# A two-helix minibinder against a TetR family regulator

The target, a TetR family transcriptional regulator from Croceibacterium: MPAFAVMRGGMKLDRYTIVREAVAVMCEEGLAEVSLRKIARRFNATAPALTRHVGDKGHLLALMSHHLFMGALDEIPPGLKGRDWLHAFGLILWRMQRSTRDVLALIGARPSVSNLDQEMQAKFLGLLDEAGIGDERGLKAQRSIQALVIGWNSFATSRSGPVRTTGLADIDETFEAGLDALIKGFGY

The starting binder, 66 residues long: MSEEERLFLNSAINAYQFSKEAVDDIEEFLKEDGGKNDEYLRFALQILKQMIERFEYELEEFKKEQ

In silico complex, binder last:
């Protein structure tokens, strides 16, 4: 069966495989190295051939961000509610951002793409409703958790390095303590 | 400015903005509905405020290099 598919550099050329390869380049070499030309070379294809599948570089960045966020939401075990949902959400996002180079830079650099943004929002709001946390308190809790994930990951990976005068412990331990504090603090 | 420096600056601005919004949400919640869980939120605020102070410092240092 593999012989019927046209393999370009051992990879099938479609939107999904291009986006996955772009994320791999970001993880291995950094977001600055993500370009249509570089990724096309990995498929033994041209940049115009990639453009047909993923659009320009901005659209590719939006697809990459969409892929990572939707993938993280898909990792949340079904049936979780309240405290358990918030905890899984926070840990899954933390692990994704700790293991994936330049995710915060990607979020900042990607353009808004209406259909991708609407799909992410619809999925996320649906999950919040199912978990029983779609009200104002739950929305504040999950926004605060996302801020902790983004901010603490950026703080922990700062090129200047954290100043240890505050007596900060292990990076993961501080994140988990902050996550627990947010969940309990909002009353979950 | 290099591509890497631009990406760093954009990520720092985003982290700063998200952290500020979270602090605002938490402080509003504490004002409206304080209770037995307030100590947990105050601990989370310490972490977020440390992050904000660091981002302000780094953004200010980045401006000096321009």
């Amino acid at each position: 069966m593999p012989a019927f598919a046209v393999m370009r550099g051992g990879m099938k050329l479609d939107r999904y495989t291009i986006v996955r390869e772009a994320v791999a380049v970001m993880c291995e070499e950094g977001l600055a190295e993500v370009s249509l030309r570089k990724i096309a070379r990995r498929f033994n294809a041209t940049a115009p051939a990639l453009t047909r599948h993923v659009g320009d570089k901005g659209h590719l960045l939006a697809l990459m961000s969409h892929h990572l966020f939707m993938g993280a939401l898909d990792e949340i075990p079904p049936g979780l509610k309240g405290r358990d949902w918030l905890h899984a959400f926070g840990l899954i996002l933390w692990r994704m951002q700790r293991s994936t180079r330049d995710v915060l830079a990607l979020i900042g650099a990607r353009p808004s793409v209406s259909n991708l943004d609407q799909e992410m929002q619809a999925k996320f709001l649906g999950l919040l409703d199912e978990a029983g946390i779609g009200d104002e308190r739950g929305l504040k809790a999950q926004r605060s958790i996302q801020a902790l994930v983004i901010g603490w990951n950026s703080f922990a990976t700062s090129r200047s390095g954290p100043v240890r005068t505050t007596g900060l412990a292990d990076i993961d331990e501080t994140f988990e303590a902050g996550l627990d504090a947010l969940i309990k603090g909002f009353g979950y | 400015m290099s591509e890497e420096e631009r990406l760093f600056l954009n990520s720092a601005i985003n982290a700063y903005q998200f952290s500020k919004e979270a602090v605002d949400d938490i402080e509003e919640f504490l004002k409206e509905d304080g209770g037995k869980n307030d100590e947990y939120l105050r601990f989370a605020l310490q972490i977020l405020k440390q992050m904000i102070e660091r981002f302000e410092y780094e953004l200010e240092e980045f401006k000096k290099e321009q």

The site was largely helical, with a central stretch from target S144 to F155 rich in small and nonpolar side chains. Binder helix 1 ran from target L31 and A32 across this stretch to the charged K140 and R143. Helix 2 returned from target A177–F186 toward the S158–G161 loop.

All structures were generated by a model and all binding effects were predicted from them; nothing was measured. Each variant was compared with the parent, the best design up to that point.

## Helix 2 and the loop before it

In the Y40I/F43L/I47M variant, the predicted interaction with the target was greatly weakened. Binder I40 kept the tyrosine's contacts with target A181 and K184, and M47 added target G178 to W152. Binder L43, however, lost the phenylalanine's hold on target A177 and A181. Alanines leave a flat surface that a ring covers well, so this loss may have mattered, although it was not tested alone.

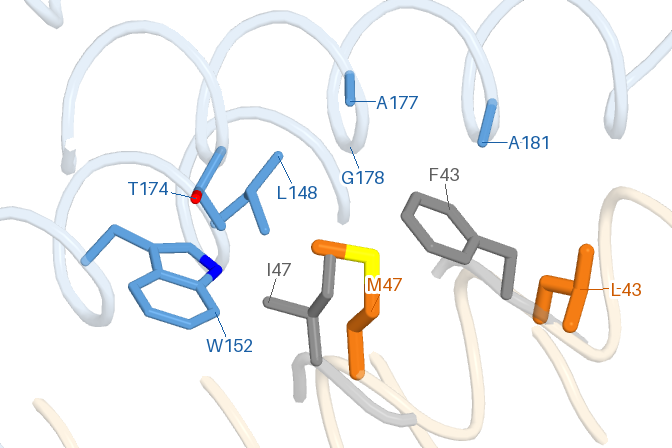
I47M and F43L near target W152, A177, G178 and A181, with old side chains gray, new ones orange and target residues blue. Only one of the repeated predictions is pictured each time, with dashes for its possible hydrogen bonds; the text counts only contacts that most of the models share.

With N37V/Q50S, predicted affinity decreased sharply. Binder N37, in the loop, had rested against target K184 and G185 and hydrogen-bonded to the K184 backbone. Valine has no polar side-chain group and made no lasting contact. Binder Q50 had only grazed target F155 and L168, making the loop substitution the likelier cause.

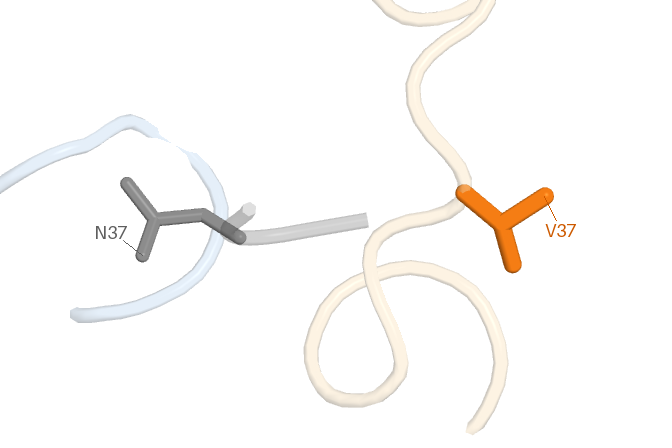
N37V, with the parent binder overlaid on the variant's pose.

For N37T/F43W/R54M, computed affinity was far lower than the parent's. The model could not place this binder reliably, so its contacts offered no explanation. All three original residues had touched the target, including binder R54, which hydrogen-bonded to target S158 and the G161 backbone.

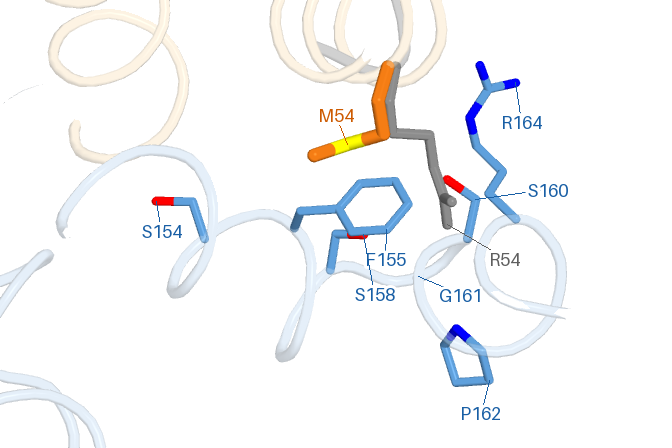
R54M beside target F155, S158, S160 and G161.

A22H/L48I/M51Y was predicted to make the binder bind much worse. Binder H22 met target R143 and A147 instead of S144, while I48, like leucine, only brushed target L148. Binder Y51 traded target W152 for S154, and binder F55 and E58 lost their contacts. Two enlarged side chains facing a surface of small residues may have disturbed the seating of the helices.

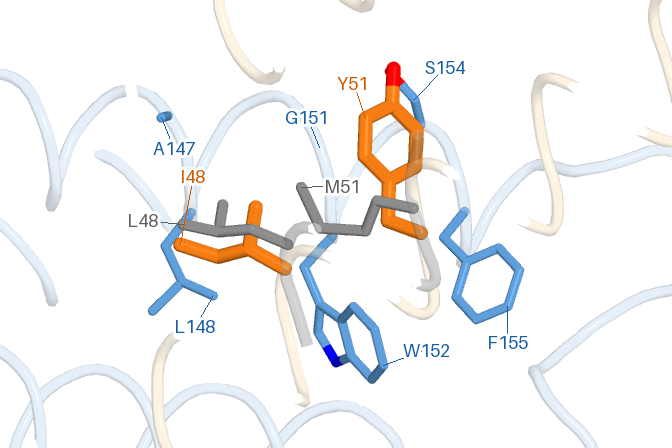
M51Y and L48I among target L148, G151, W152, S154 and F155.

In the M51L/R54F variant, the modelled interaction was strengthened. Binder L51 kept methionine's contacts with target G151, W152 and F155. Binder F54 lay against target F155 and S158 without arginine's hydrogen bonds, and the bond from binder E58 to target S158 also disappeared. Nonpolar packing around target F155 plausibly outweighed those bonds, though neither substitution could be credited separately. This variant became the parent.

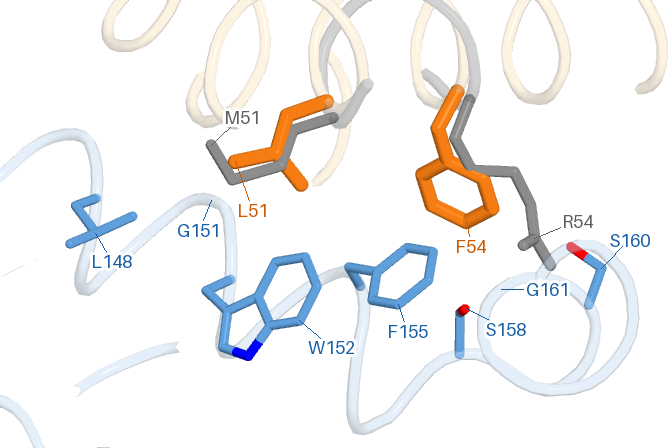
R54F and M51L near target G151, W152, F155 and S158.

## Side chains along both helices

With N10L/F43Y, predicted affinity matched the parent's. Binder L10 settled against target A109, where asparagine had only skimmed G108. Binder Y43 covered target A177 and A181 as phenylalanine had, suggesting room for a hydroxyl on this ring. Neither substitution was kept at this stage.

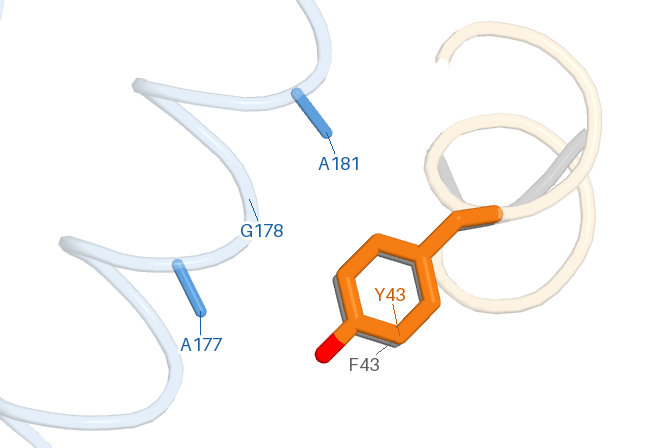
F43Y beside target A177, G178 and A181.

For F8Y/N10L/L48F, computed affinity was higher. Binder L48 had hardly reached target L148, whereas F48 engaged target A147, L148 and L182, apparently filling a nonpolar space between two target helices. Binder Y8 gained a contact with target S158, and L10 again met target A109. Since N10L had brought no gain alongside F43Y, L48F was the most plausible contributor, though it was not isolated. All three were carried into the new parent.

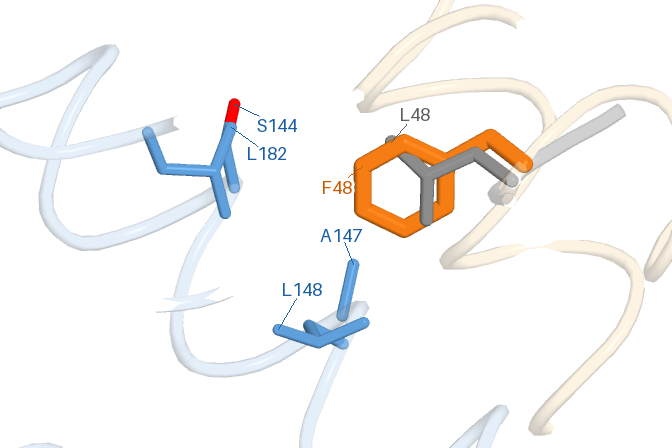
L48F among target S144, A147, L148 and L182.

N14Y/L41Y was predicted to make binding much worse. Binder Y14 lay against target L104 and G108, in a region asparagine had scarcely touched. Binder Y41 hydrogen-bonded to the backbone of target G185 but lost leucine's contact with F186. The new bond may have been a poor exchange for that nonpolar fit, or either ring may have been too bulky.

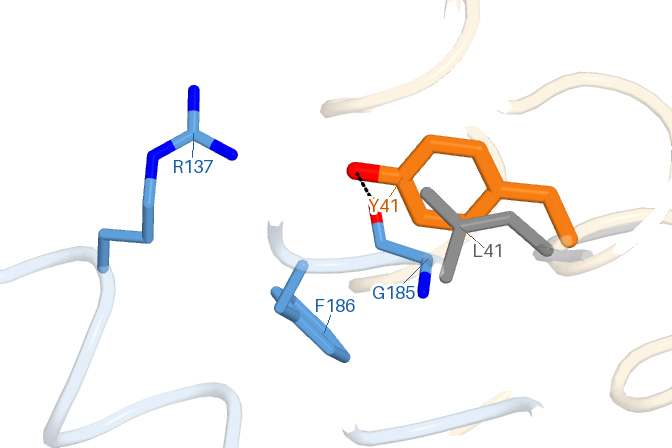
L41Y beside target R137, G185 and F186.

In the S19K/F43Y/F48D variant, the predicted interaction was weakened. Binder D48 lost all of the ring's contacts with target A147, L148 and L182. Binder K19 leaned on target A147, and Y43 kept only target A181. Because F43Y had been tolerated earlier, a likely cause was replacing a ring with a short, charged group poorly suited to nonpolar surroundings, although the lysine may have contributed.

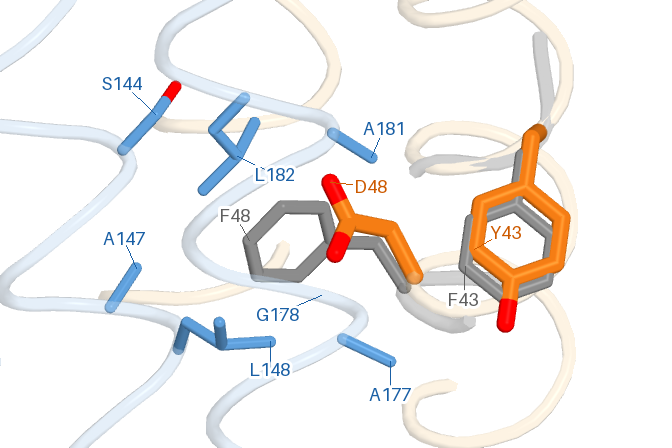
F43Y and F48D near target A147, L148, A177, A181 and L182.

## The ends of the helices

With E5D/E21Q, predicted affinity stayed level with the parent's. Binder D5, though shorter than glutamate, preserved the salt bridge to target R159. Binder Q21 picked up a contact with target R143, and the hydrogen bond from binder N37 to target K184, absent in this parent, returned. These additions brought no evident benefit, and the parent was retained.

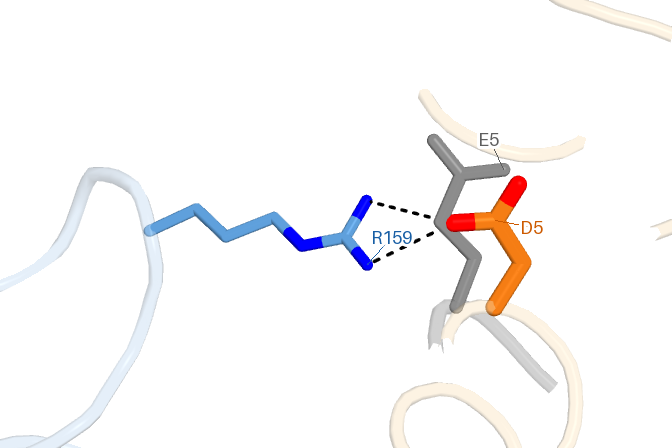
E5D beside target R159.

For F29V/E61Q/Q66N, computed affinity was similar. Binder V29 still reached target R137 and F186, so a ring seemed unnecessary there, and binder D33 formed a salt bridge with target R137. Binder positions 61 and 66 had no steady contact before or after.

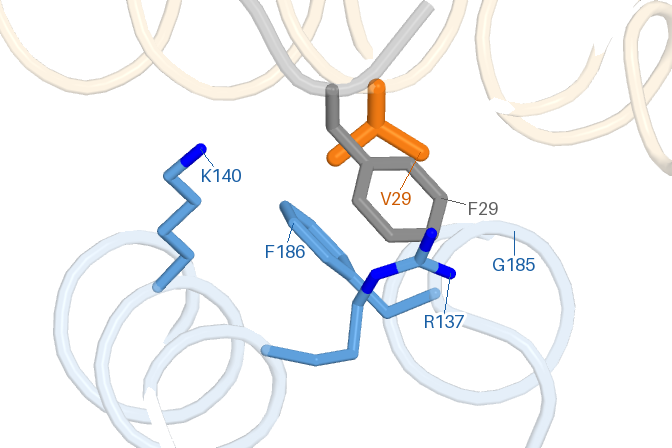
F29V near target R137, K140 and F186.

E5D/Y40N was predicted to leave binding essentially unchanged. Binder D5 again paired with target R159, and N40 touched target A181 and K184 as tyrosine had. Position 40 apparently accepted a small, neutral polar side chain.

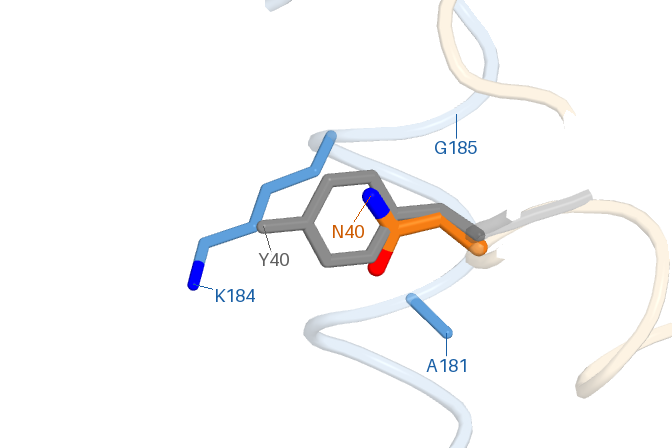
Y40N beside target A181, K184 and G185.

In the E5V/L7K/A15E variant, the modelled interaction was weakened. Binder L7 had nestled against target L31, A32 and A105; lysine moved to target A109 and brought its positive charge near target K57. Binder V5 lost the salt bridge to target R159, while E15 kept target I150 and gained a hydrogen bond to S154. Lost nonpolar contact and charge repulsion at position 7 offered a reasonable, unproven explanation.

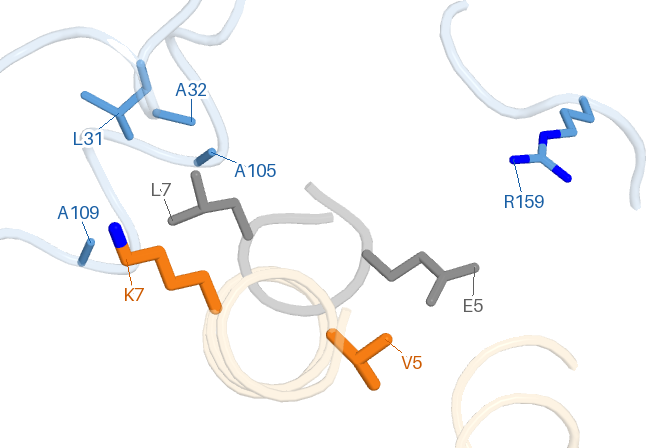
L7K and E5V near target L31, A32, A105, A109 and R159.

## The flanks of the central face

With E32Q/F55G, predicted affinity was about equal to the parent's. Binder position 32 stayed in marginal contact with target K140. Glycine removed the binder ring that had covered target G151 and S154, and it generally destabilizes helices, yet no clear cost appeared. A side chain can evidently touch the target while adding little to the prediction.

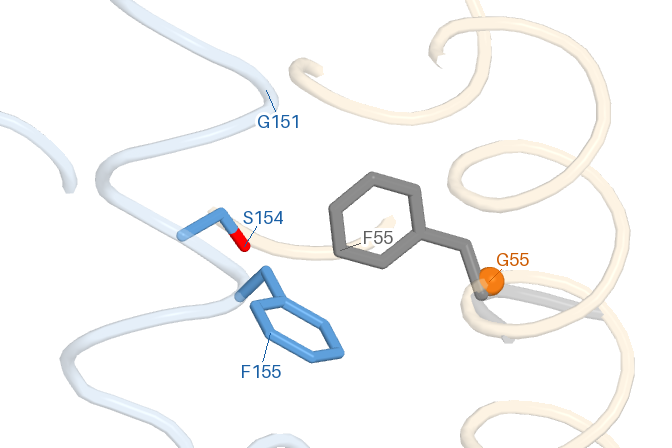
F55G near target G151, S154 and F155.

For F29V/F55L, computed affinity was again similar. Binder V29 retained target R137 and F186, and the salt bridge from binder D33 to target R137 reappeared. Binder L55 only brushed target S154, consistent with a permissive position. Binder Y8 also let go of target S158 without an overall penalty.

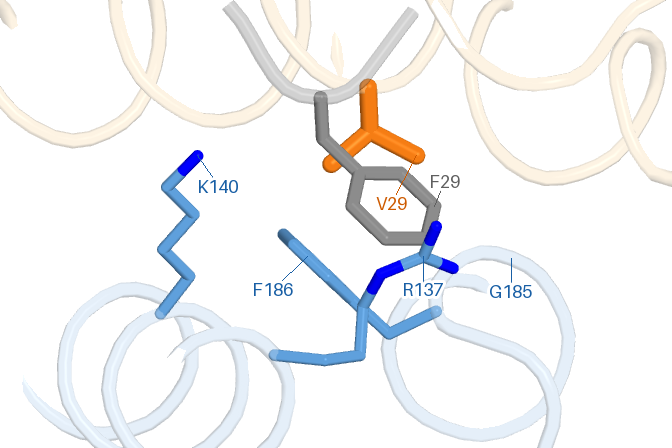
F29V beside target R137, G185 and F186.

I26T/Y40D/F54A was predicted to make the binder bind worse. Binder T26 only grazed target F186, which isoleucine had contacted firmly. Binder A54 kept target F155 but no longer reached S158 or G161, while D40 retained target A181 and K184. As asparagine had been tolerated at position 40, reduced nonpolar bulk at 26 and 54 was the likelier cause, though the new charge could not be excluded.

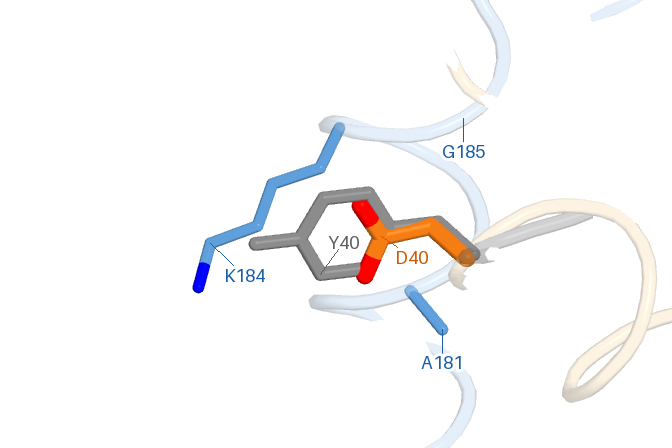
Y40D near target A181, K184 and G185.

In the E3Y/E5Q/F55H variant, the predicted interaction was preserved. Binder Y3 touched target A32 as glutamate had, and H55 kept target G151 while hydrogen-bonding to S154. Binder Q5 gave up the salt bridge to target R159, which suggested that this bridge was dispensable and had not been the main problem in E5V/L7K/A15E.

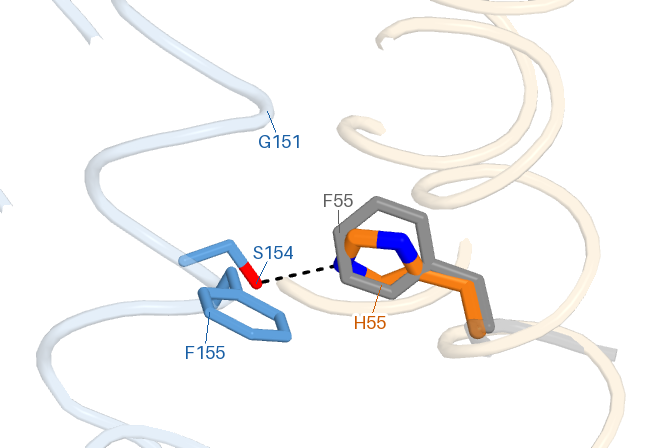
F55H beside target G151, S154 and F155.

With L7V/L41S/A44N, predicted affinity decreased. Binder V7 touched target D102 and A105 but lost L31 and A32, and S41 lost target F186 and barely reached G185. Binder N44 hydrogen-bonded to the backbone at target G178 and L182, while binder F48 lost target L182 and F43 lost target A177. The added hydrogen bonds apparently failed to compensate for thinner nonpolar packing.

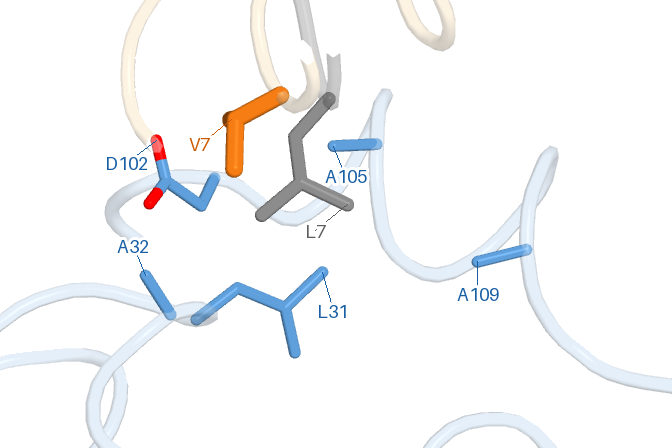
L7V near target L31, A32, D102 and A105.

## The whole interface

The best design overall carried F8Y/N10L/L48F/M51L/R54F. It was predicted to bind better than the starting binder, and its interface was modelled with confidence.

Its sequence: MSEEERLYLLSAINAYQFSKEAVDDIEEFLKEDGGKNDEYLRFALQIFKQLIEFFEYELEEFKKEQ

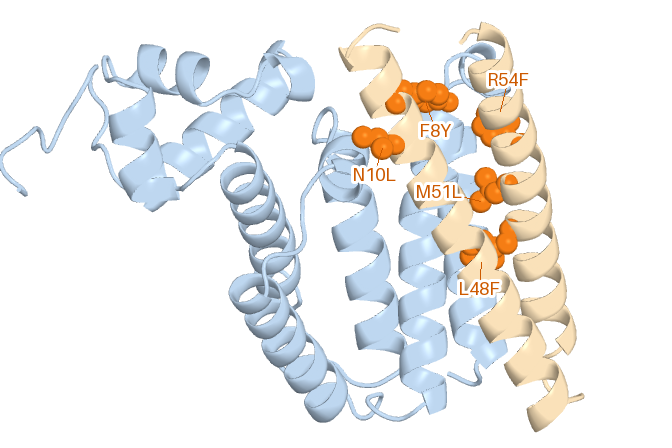
The final complex, with the target pale blue, the binder pale orange and side chains that differ from the start as orange spheres.

Because every variant combined substitutions, the preferences at single positions remained inferences. The predictions favored a nonpolar face on binder helix 2: phenylalanine at 48 against target A147, L148 and L182, leucine at 51 against target G151, W152 and F155, and phenylalanine at 54 beside target F155. Around this core, they favored leucine at binder 7 for target L31 and A32, isoleucine at 26 and leucine at 41 for target F186, and phenylalanine or tyrosine at 43 over target A181. Binder N37 and the small alanines at 22 and 44 were best left alone. Binder F18 and D25 also lay in the interface but were never varied.

Binder positions 5, 29 and 55 tolerated replacement, as did 40 with asparagine, and extra hydrogen bonds or salt bridges never clearly raised predicted affinity. The substitutions to avoid, as far as the predictions showed, were charges at binder 7 or 48, tyrosine at 41 or 51, and smaller side chains that withdrew from the target's nonpolar patches.